A leucine on one of the helices of SulA sat in the middle of this site, with two histidines close by on the same helix and a β-strand running alongside. SulA is the cell division inhibitor of the SOS response in Gammaproteobacteria, and the design set against it was an 84-residue minibinder. All the structures here were computed, as was every verdict on whether a change helped or hurt binding; nothing was measured.

Target sequence: MNLQSFDNQPGLFDQQAAVNLQSHSEPEMDSHPEPSPWCSEIILSGRAEHCLHLLAPMLKLLSEQQEERWLALVSPPEPLTMQWLRNAGLNPQRTLILHPKGLQSSQELACQVLELGCSHTVVTWLSPLPLAARQRLSRAAESGGAQSINISQQFGGA

Starting binder: MSRRERQARRIQRVLADAIRELPPSETVFVVEFEPLGILEESLAAALQRRGGSEVYVSPDERVVFNPDGGATVEPNPPRRRWRR

Modelled complex:
């Protein structure tokens, strides 16, 4: 089992997110582009260090929400080490770091966490994020009364 | 104003502050504060100094910041975009 300090925090979310919601995906109808108001997408461009500079204050803000619920980070990329998250000032008492197990995808895990309603915000790093995936995240976020934010880094072929 | 709108504005203000610390030559790409549909003034100001930056403000439109300091509202391109 891969353990990270945020993943080791005791809590209902770790077990329920991983265990209780592994079931079926609904069929997707992708023929009509609908708004996806519960999923925001942030694309950062430029050098990796500058993208991290932009990301740090956003994650800190999210981890310091006045709500009682968690900020959940699903499969954060390798530069976001535990030390980096601490230096960025995230509140460890309000932040969960989650990784899928077995054949589960990060998108499937994010949808389950969103639907649970135990996190006010779920952040993913899906790249690319196809329209169908975005719509599914948005529906899951609406169902759980949460917000989905997908972050990707685009270097424009550079 | 809804909770989501307040959070989106706060995120935009935090982004604006961070953007001001980047080297002047870096272009910045911000996509989709779609639930808000409103571009926060501080973020717009920070992006305006960086020609070629863009922000997507709705499913249909984006704001493109020109190198000469102006900005235009343009329709969104197909999903994949070349940005160089």
């Amino acid at each position: 089992m891969n353990l990270q300090s945020f993943d080791n925090q005791p809590g209902l979310f770790d077990q329920q997110a991983a265990v209780n919601l592994q079931s079926h995906s609904e069929p997707e109808m992708d023929s009509h582009p609908e708004p996806s108001p519960w999923c925001s997408e942030i694309i950062l461009s430029g050098r990796a260090e500058h993208c991290l500079h932009l990301l740090a204050p956003m994650l800190k803000l999210l981890s310091e929400q006045q709500e009682e619920r968690w900020l959940a980070l699903v499969s954060p990329p390798e530069p976001l080490t535990m030390q980096w998250l601490r230096n960025a000032g995230l509140n460890p008492q309000r932040t969960l770091i989650l990784h899928p197990k077995g054949l589960q995808s990060s998108q499937e895990l994010a949808c389950q966490v969103l639907e649970l309603g135990c996190s006010h915000t779920v952040v993913t790093w899906l790249s690319p994020l196809p329209l169908a995936a975005r719509q599914r995240l948005s529906r899951a976020a609406e169902s759980g009364g949460a917000q989905s934010i997908n972050i990707s880094q685009q270097f424009g072929g550079a | 104003m809804s909770r989501r709108e307040r959070q989106a504005r706060r995120i935009q203000r935090v982004l604006a502050d961070a953007i001001r610390e980047l080297p002047p030559s870096e272009t910045v790409f911000v996509v989709e504060f779609e639930p808000l549909g409103i571009l926060e003034e501080s973020l717009a100001a920070a992006l305006q100094r960086r020609g070629g930056s863009e922000v997507y403000v709705s499913p249909d439109e984006r704001v493109v910041f020109n190198p000469d300091g102006g900005a235009t509202v343009e329709p969104n391109p197909p999903r994949r975009r070349w940005r160089r």

In the starting model, the binder's first helix laid Ile11, Val14, Leu15, Ala18 and Ile19 across that leucine, SulA's Leu54, and its neighbours Pro57 and Met58. The end of the binder helix and the following loop met the target's His50 and His53, while the binder's first strand lay against the target's Glu41 and Ile43. Each step was made on, and compared with, the best design so far, called the incumbent.

Step 1 put asparagine in place of Pro35, in the loop after the binder's first strand, and predicted binding was essentially unchanged. The proline had no steady target contact, whereas the asparagine rested on SulA's Pro37. The pose shifted, adding a backbone hydrogen bond to target Glu41 but taking binder Leu15 off target Met58. The starting design remained the incumbent.

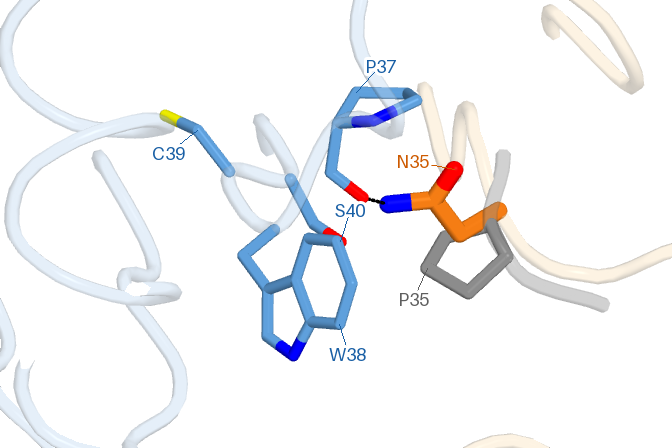
Asparagine (orange) in place of Pro35 (gray), near target Pro37, Trp38, Cys39 and Ser40 (blue), with the old binder laid onto the new pose. The close-ups each come from a single predicted structure, whose polar contacts are dashed; some don't hold up in repeat predictions, and the text doesn't count them.

With asparagine in place of Leu36, in the same loop, step 2 came out ahead in the prediction. Neither side chain touched SulA steadily, so the effect was presumably indirect. In the shifted pose, binder Val28 and Val30 formed backbone hydrogen bonds with target Ser45 and Ile43, pairing the two strands, and binder Phe29 settled on target Leu44. Asn36 was carried forward.

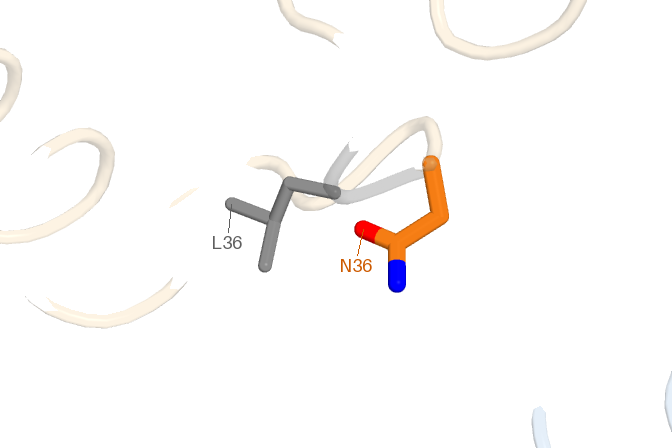
Asparagine in place of Leu36, with the old binder laid onto the new pose and no target residue close enough to draw.

Step 3 tried tyrosine in place of Phe29, on the binder's first strand, and computed binding went down. The phenylalanine had packed against SulA's Leu44 and Leu54, but the tyrosine only grazed the target strand, and the backbone bond to target Ser45 was lost. A hydroxyl was probably unwelcome between two leucines. Phe29 stayed.

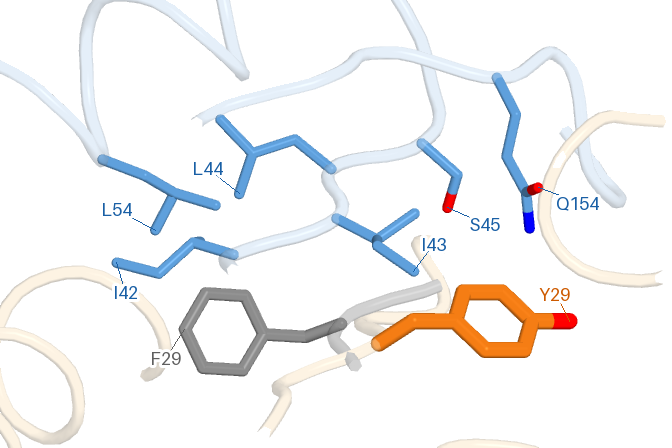
Tyrosine in place of Phe29, with target Ile42, Ile43, Leu44, Ser45, Leu54 and Gln154.

In step 4, lysine in place of Val31, on the same strand, sharply reduced predicted binding. The valine had made only glancing contact with SulA's Glu41. The mutant could not be placed on the target with any confidence, so there were no reliable contacts to explain the drop, and it was set aside.

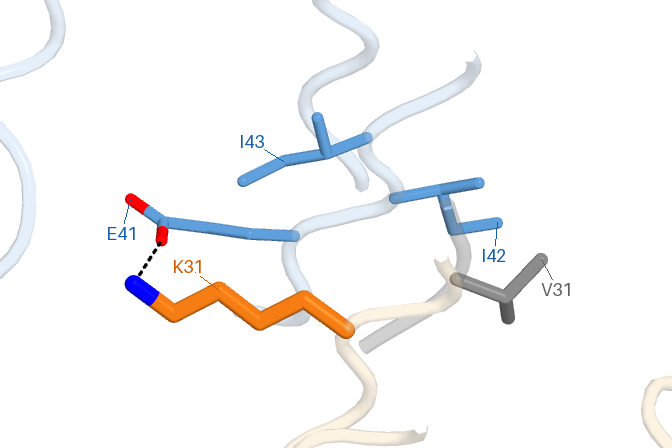
Lysine in place of Val31, with target Glu41, Ile42 and Ile43.

Step 5 combined lysine in place of Val31 with tyrosine in place of Glu32, and the modelled interface improved greatly. Glu32 had formed a backbone bond with SulA's Glu41 and a salt bridge with its Arg134, while sitting close to the like charge of Glu41. Tyr32 instead packed on target Ile42, and Lys31 lay against target Ile43, bonding to its backbone. The strand pairing had slid by one residue, with target Ser45 now bonded to binder Phe29 rather than Val28.

Since Lys31 alone had done so poorly, the tyrosine made the difference in this pair, perhaps by giving the new register a hydrophobic anchor. It was never tested without the lysine, however. Both mutations entered the incumbent.

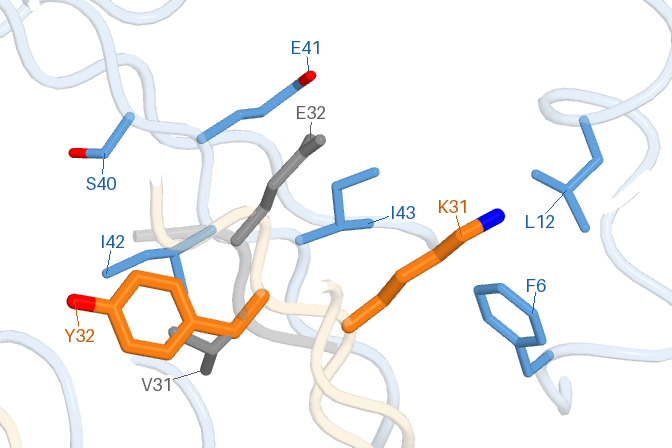
Lysine in place of Val31 and tyrosine in place of Glu32, with target Phe6, Leu12 and Ser40 to Ile43, the old binder laid onto the new pose.

Glutamate in place of Ala18, in the first helix, and isoleucine in place of Val28, in the loop before the strand, left step 6 far behind in the prediction. Ala18 had packed on SulA's Leu54 and hydrogen-bonded to His53 through its backbone. The glutamate lay on target Leu54 and Pro57 without that bond, and binder Glu21 also lost its bond to target His53. Ile28 reached target His50 and Cys51, where the valine had made little contact of any kind. A charge on a nonpolar patch was the likelier culprit, but the two were not separated, and neither was kept.

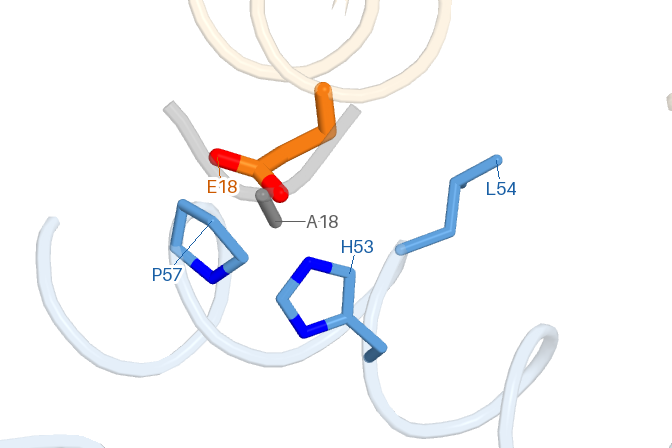
Glutamate in place of Ala18, with target His53, Leu54 and Pro57.

Step 7 put lysine in place of Glu26, in the loop after the first helix, and computed binding fell steeply. Both side chains packed on SulA's His50, although binder Glu21 no longer packed on target His53. The contacts explained little. Possibly the histidine and the nearby target Arg47 made a positive charge unfavorable. Glu26 was retained.

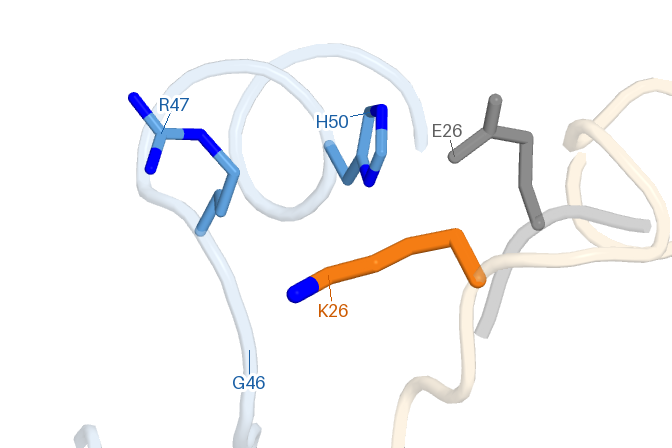
Lysine in place of Glu26, with target Gly46, Arg47 and His50, the old binder laid onto the new pose.

For step 8, tyrosine in place of Leu22, just past the first helix, made the modelled interface deteriorate badly. The leucine had rested on SulA's His50 and His53, and the tyrosine touched both, along with Leu54. However, binder Ala18 and Glu21 lost their hydrogen bonds to target His53, and binder Ile19 came off target Leu54. The larger ring seemed to wedge the helix end away, and it was dropped.

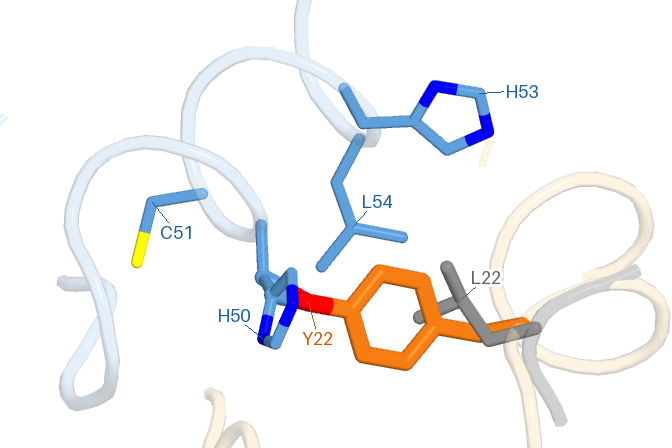
Tyrosine in place of Leu22, with target His50, Cys51, His53 and Leu54, the old binder laid onto the new pose.

Step 9, glutamine in place of Leu15 in the first helix, reduced predicted binding. The leucine had packed on SulA's Leu54, whereas the glutamine merely brushed target Ile42, Leu54 and Met58. Those neighbours were all nonpolar, so the amide probably had nothing to bond with. The incumbent stood.

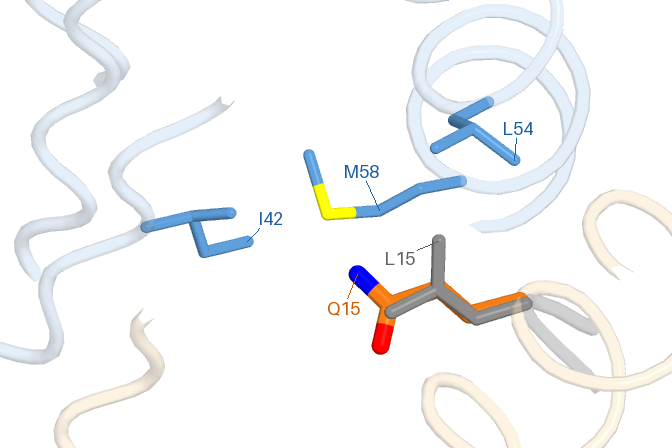
Glutamine in place of Leu15, with target Ile42, Leu54 and Met58.

Step 10 paired lysine in place of Gln7, early in the first helix, with glutamine in place of Glu26, and computed binding went down a long way. Gln7 had hardly engaged the target, while Lys7 hydrogen-bonded to SulA's Thr121. Gln26 still packed on target His50. Elsewhere, binder Arg3 lost its salt bridge to target Glu67 and binder Val14 left target Leu61. The new hydrogen bond evidently did not cover the losses, which could have come from either mutation. Both were discarded.

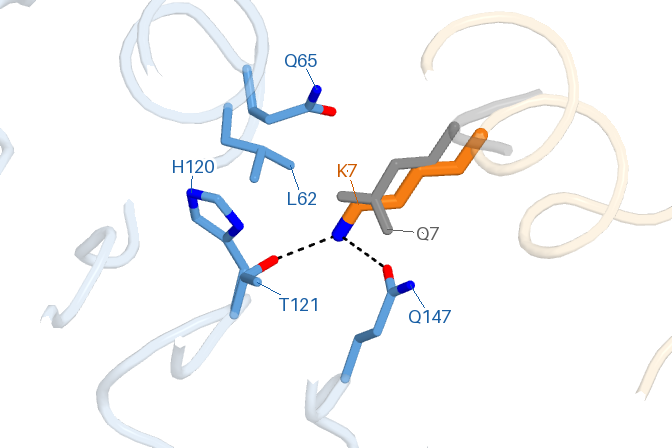
Lysine in place of Gln7, with target Leu62, Gln65, His120, Thr121 and Gln147.

With alanine in place of Leu22, step 11 came out behind in the prediction. The leucine's packing on SulA's His50 and His53 disappeared, the methyl group scarcely reached target Leu54, and the binder adopted a different pose. Taken with the tyrosine result, this suggested a space best filled by a medium-sized side chain. Leu22 remained.

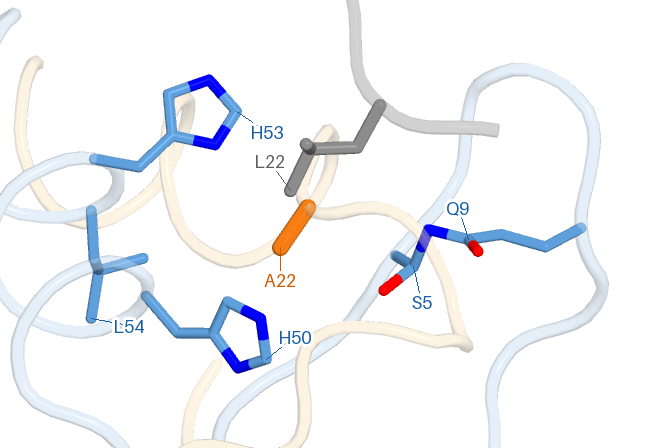
Alanine in place of Leu22, with target Ser5, Gln9, His50, His53 and Leu54.

Step 12 brought methionine in place of Val30, on the first strand, and the modelled interface deteriorated. The valine had packed on SulA's Leu44, and the methionine added Ile42. Yet the pose shifted, and binder Ala18 and Glu21 again lost their bonds to target His53. A short, β-branched residue may have supported the strand better without crowding the helix, and Val30 stayed.

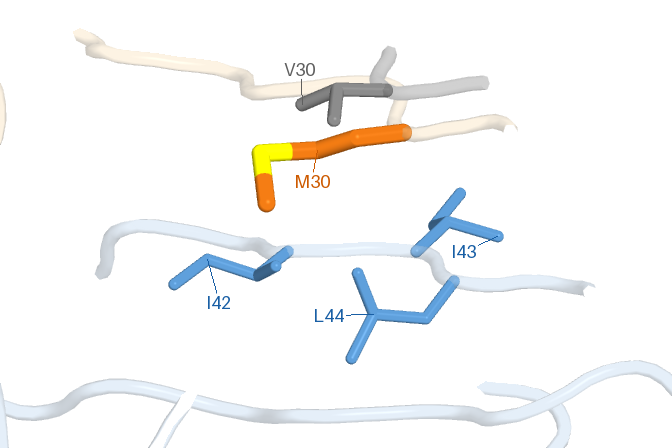
Methionine in place of Val30, with target Ile42, Ile43 and Leu44, the old binder laid onto the new pose.

In step 13, glutamate in place of Ile11, in the first helix, greatly reduced predicted binding. The isoleucine had packed on SulA's Met58. The glutamate traded that for a hydrogen bond to target Gln147, and farther along the helix the bonds to target His53 broke. One polar contact was probably poor compensation for putting a carboxylate against a hydrophobic surface. The mutation was not kept.

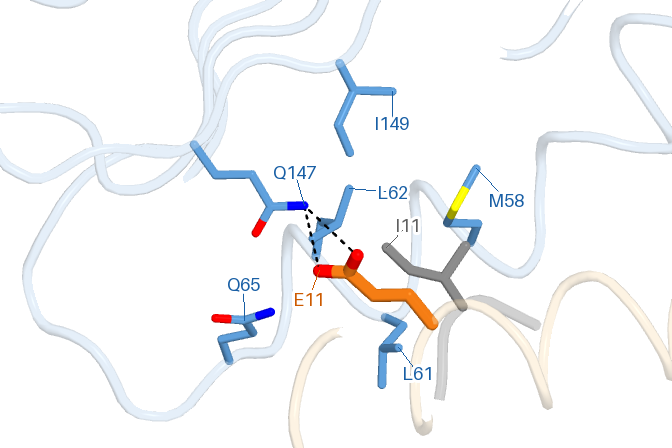
Glutamate in place of Ile11, with target Met58, Leu61, Leu62, Gln65, Gln147 and Ile149.

Step 14 put tyrosine in place of Phe33, on the first strand, and computed binding went up. Both rings packed on SulA's Glu41, and both residues bonded to its backbone, so the local contacts did not account for the gain. A hydroxyl may simply have suited these polar surroundings. The shifted pose also let binder Arg10 hydrogen-bond to target Gln65. Tyr33 joined the incumbent.

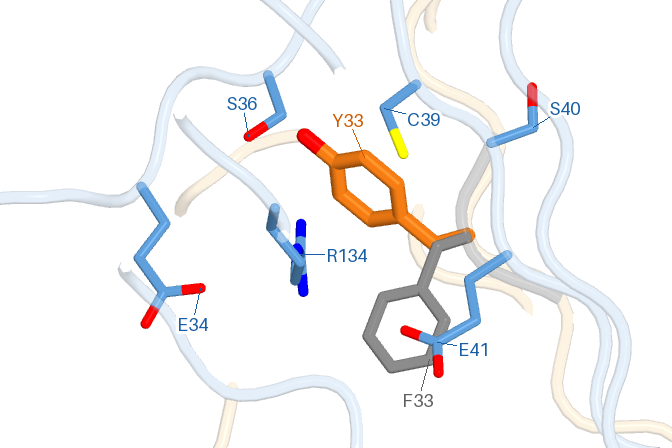
Tyrosine in place of Phe33, with target Glu34, Ser36, Cys39, Ser40, Glu41 and Arg134, the old binder laid onto the new pose.

Lysine in place of Asp68, in a later loop of the binder, left predicted binding about where it was in step 15. Neither residue made steady contact with SulA, which was presumably why the charge reversal mattered so little. The incumbent kept its aspartate.

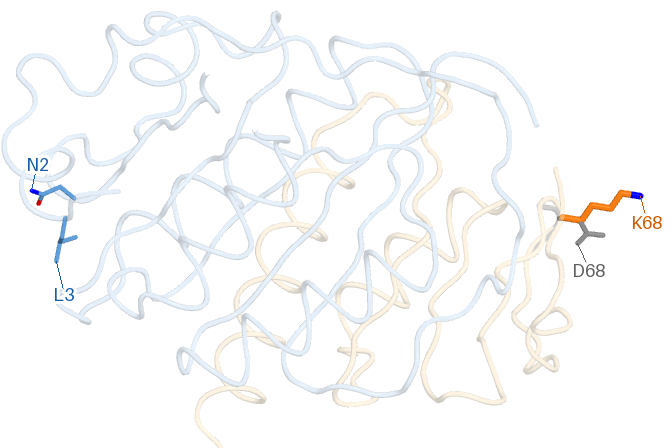
Lysine in place of Asp68, with target Asn2 and Leu3.

In step 16, proline in place of Val28, at the entrance to the first strand, improved the modelled interface. The valine had only skimmed SulA's Ser45 and Leu54, whereas the proline packed on its His50, Cys51 and Leu54. Binder Glu26 gained a backbone hydrogen bond to target His50, and binder Arg81 a salt bridge to target Asp30. The ring probably both filled this hollow and stiffened the loop. Pro28 was carried forward.

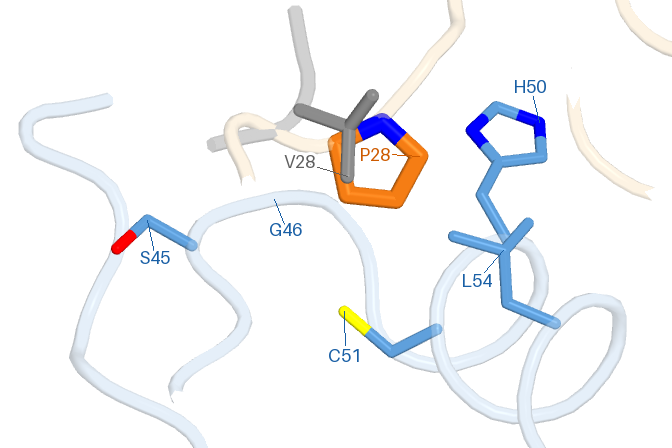
Proline in place of Val28, with target Ser45, Gly46, His50, Cys51 and Leu54.

Step 17, with tryptophan in place of Arg10 in the first helix and glycine in place of Pro28, fell far behind in the prediction. The tryptophan kept the arginine's packing on SulA's Leu61 but not its hydrogen bond to Gln65. The glycine gave up the proline's contacts with target His50, Cys51 and Leu54, and the bonds to target His53 were lost too. Each mutation removed an interaction, so neither could be blamed alone, and both were dropped.

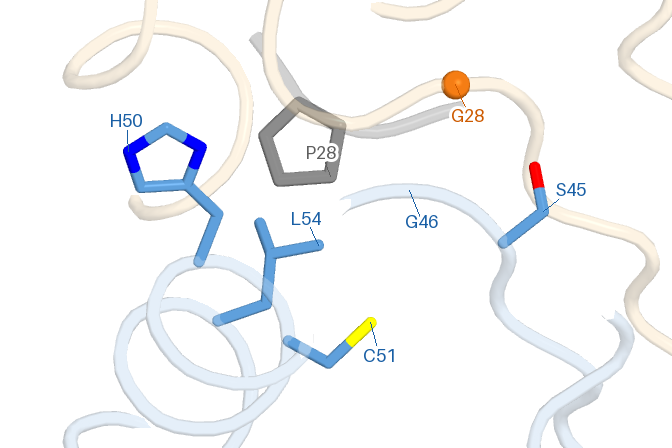
Glycine in place of Pro28, with target Ser45, Gly46, His50, Cys51 and Leu54.

Step 18 combined serine in place of Glu26 with threonine in place of Pro35, in the loops on either side of the first strand, and computed binding dropped heavily. Pro35 by then packed on SulA's Pro37 and Ser40; the threonine touched its Ser36 and Pro37 and bonded to the backbone of the latter. The serine nearly lost contact with target His50, and binder Pro28 slipped off target His50 and Cys51. Earlier results at these positions made the serine the stronger suspect, though this pair could not settle it. Neither was adopted.

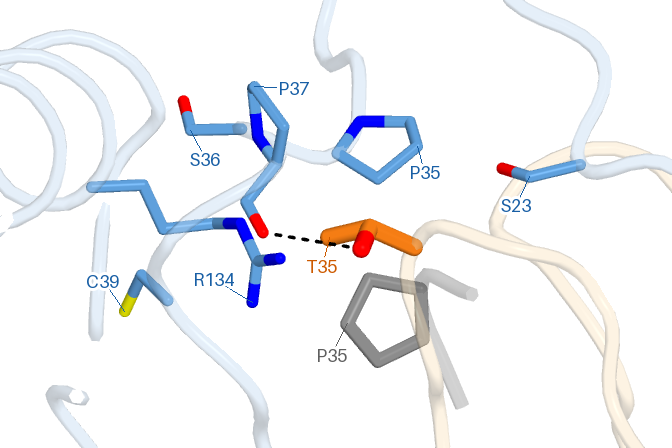
Threonine in place of Pro35, with target Ser23, Pro35, Ser36, Pro37, Cys39 and Arg134, the old binder laid onto the new pose.

The best design overall was therefore the one from step 16, carrying Pro28, Lys31, Tyr32, Tyr33 and Asn36. Its predicted binding was far better than that of the starting design, and its interface was modelled with confidence.

Final binder: MSRRERQARRIQRVLADAIRELPPSETPFVKYYEPNGILEESLAAALQRRGGSEVYVSPDERVVFNPDGGATVEPNPPRRRWRR

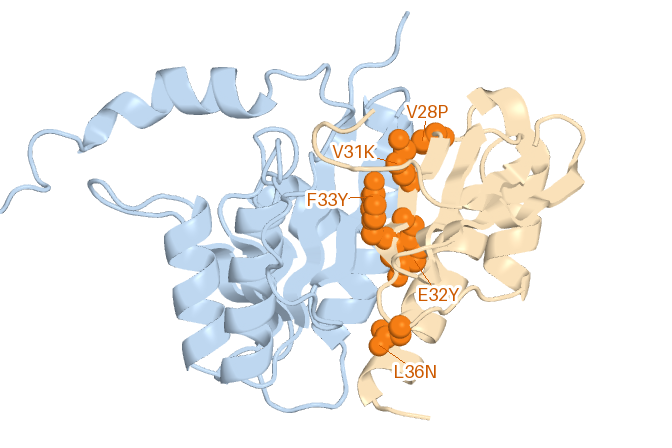
The whole final complex, with the target in pale blue, the binder in pale orange and the side chains that differ from the start as orange spheres.

Overall, the predictions favored a binder that covered SulA's helix with nonpolar side chains while pairing with the strand beside it. On the binder helix, that meant Ile11, Val14, Leu15, Ile19 and a small Ala18 against target Leu54, Pro57, Met58, Leu61 and Leu62, with Arg3 and Arg10 reaching target Glu67 and Gln65 at the rim. Around target His50 and His53, they favored a hydrogen-bonding Glu21, a medium-sized Leu22, an acidic Glu26 and a rigid Pro28. Along the strand, the preferred arrangement bonded binder positions 29, 31 and 33 to the backbone of target Ser45, Ile43 and Glu41, with a compact Val30 on target Leu44, Tyr32 on Ile42 and Tyr33 on Glu41. Polar Asn36 helped without a steady contact of its own.

The predictions disfavored polar or charged side chains on the nonpolar face of the binder helix, a much larger or smaller residue at 22, a longer one at 30, and Lys31 without Tyr32. Every design that gave up Glu26 also fell far behind. Extra contacts at the mutated position were a poor guide, since several designs gained them while losing the hydrogen bonds to SulA's His53, and their computed binding went down.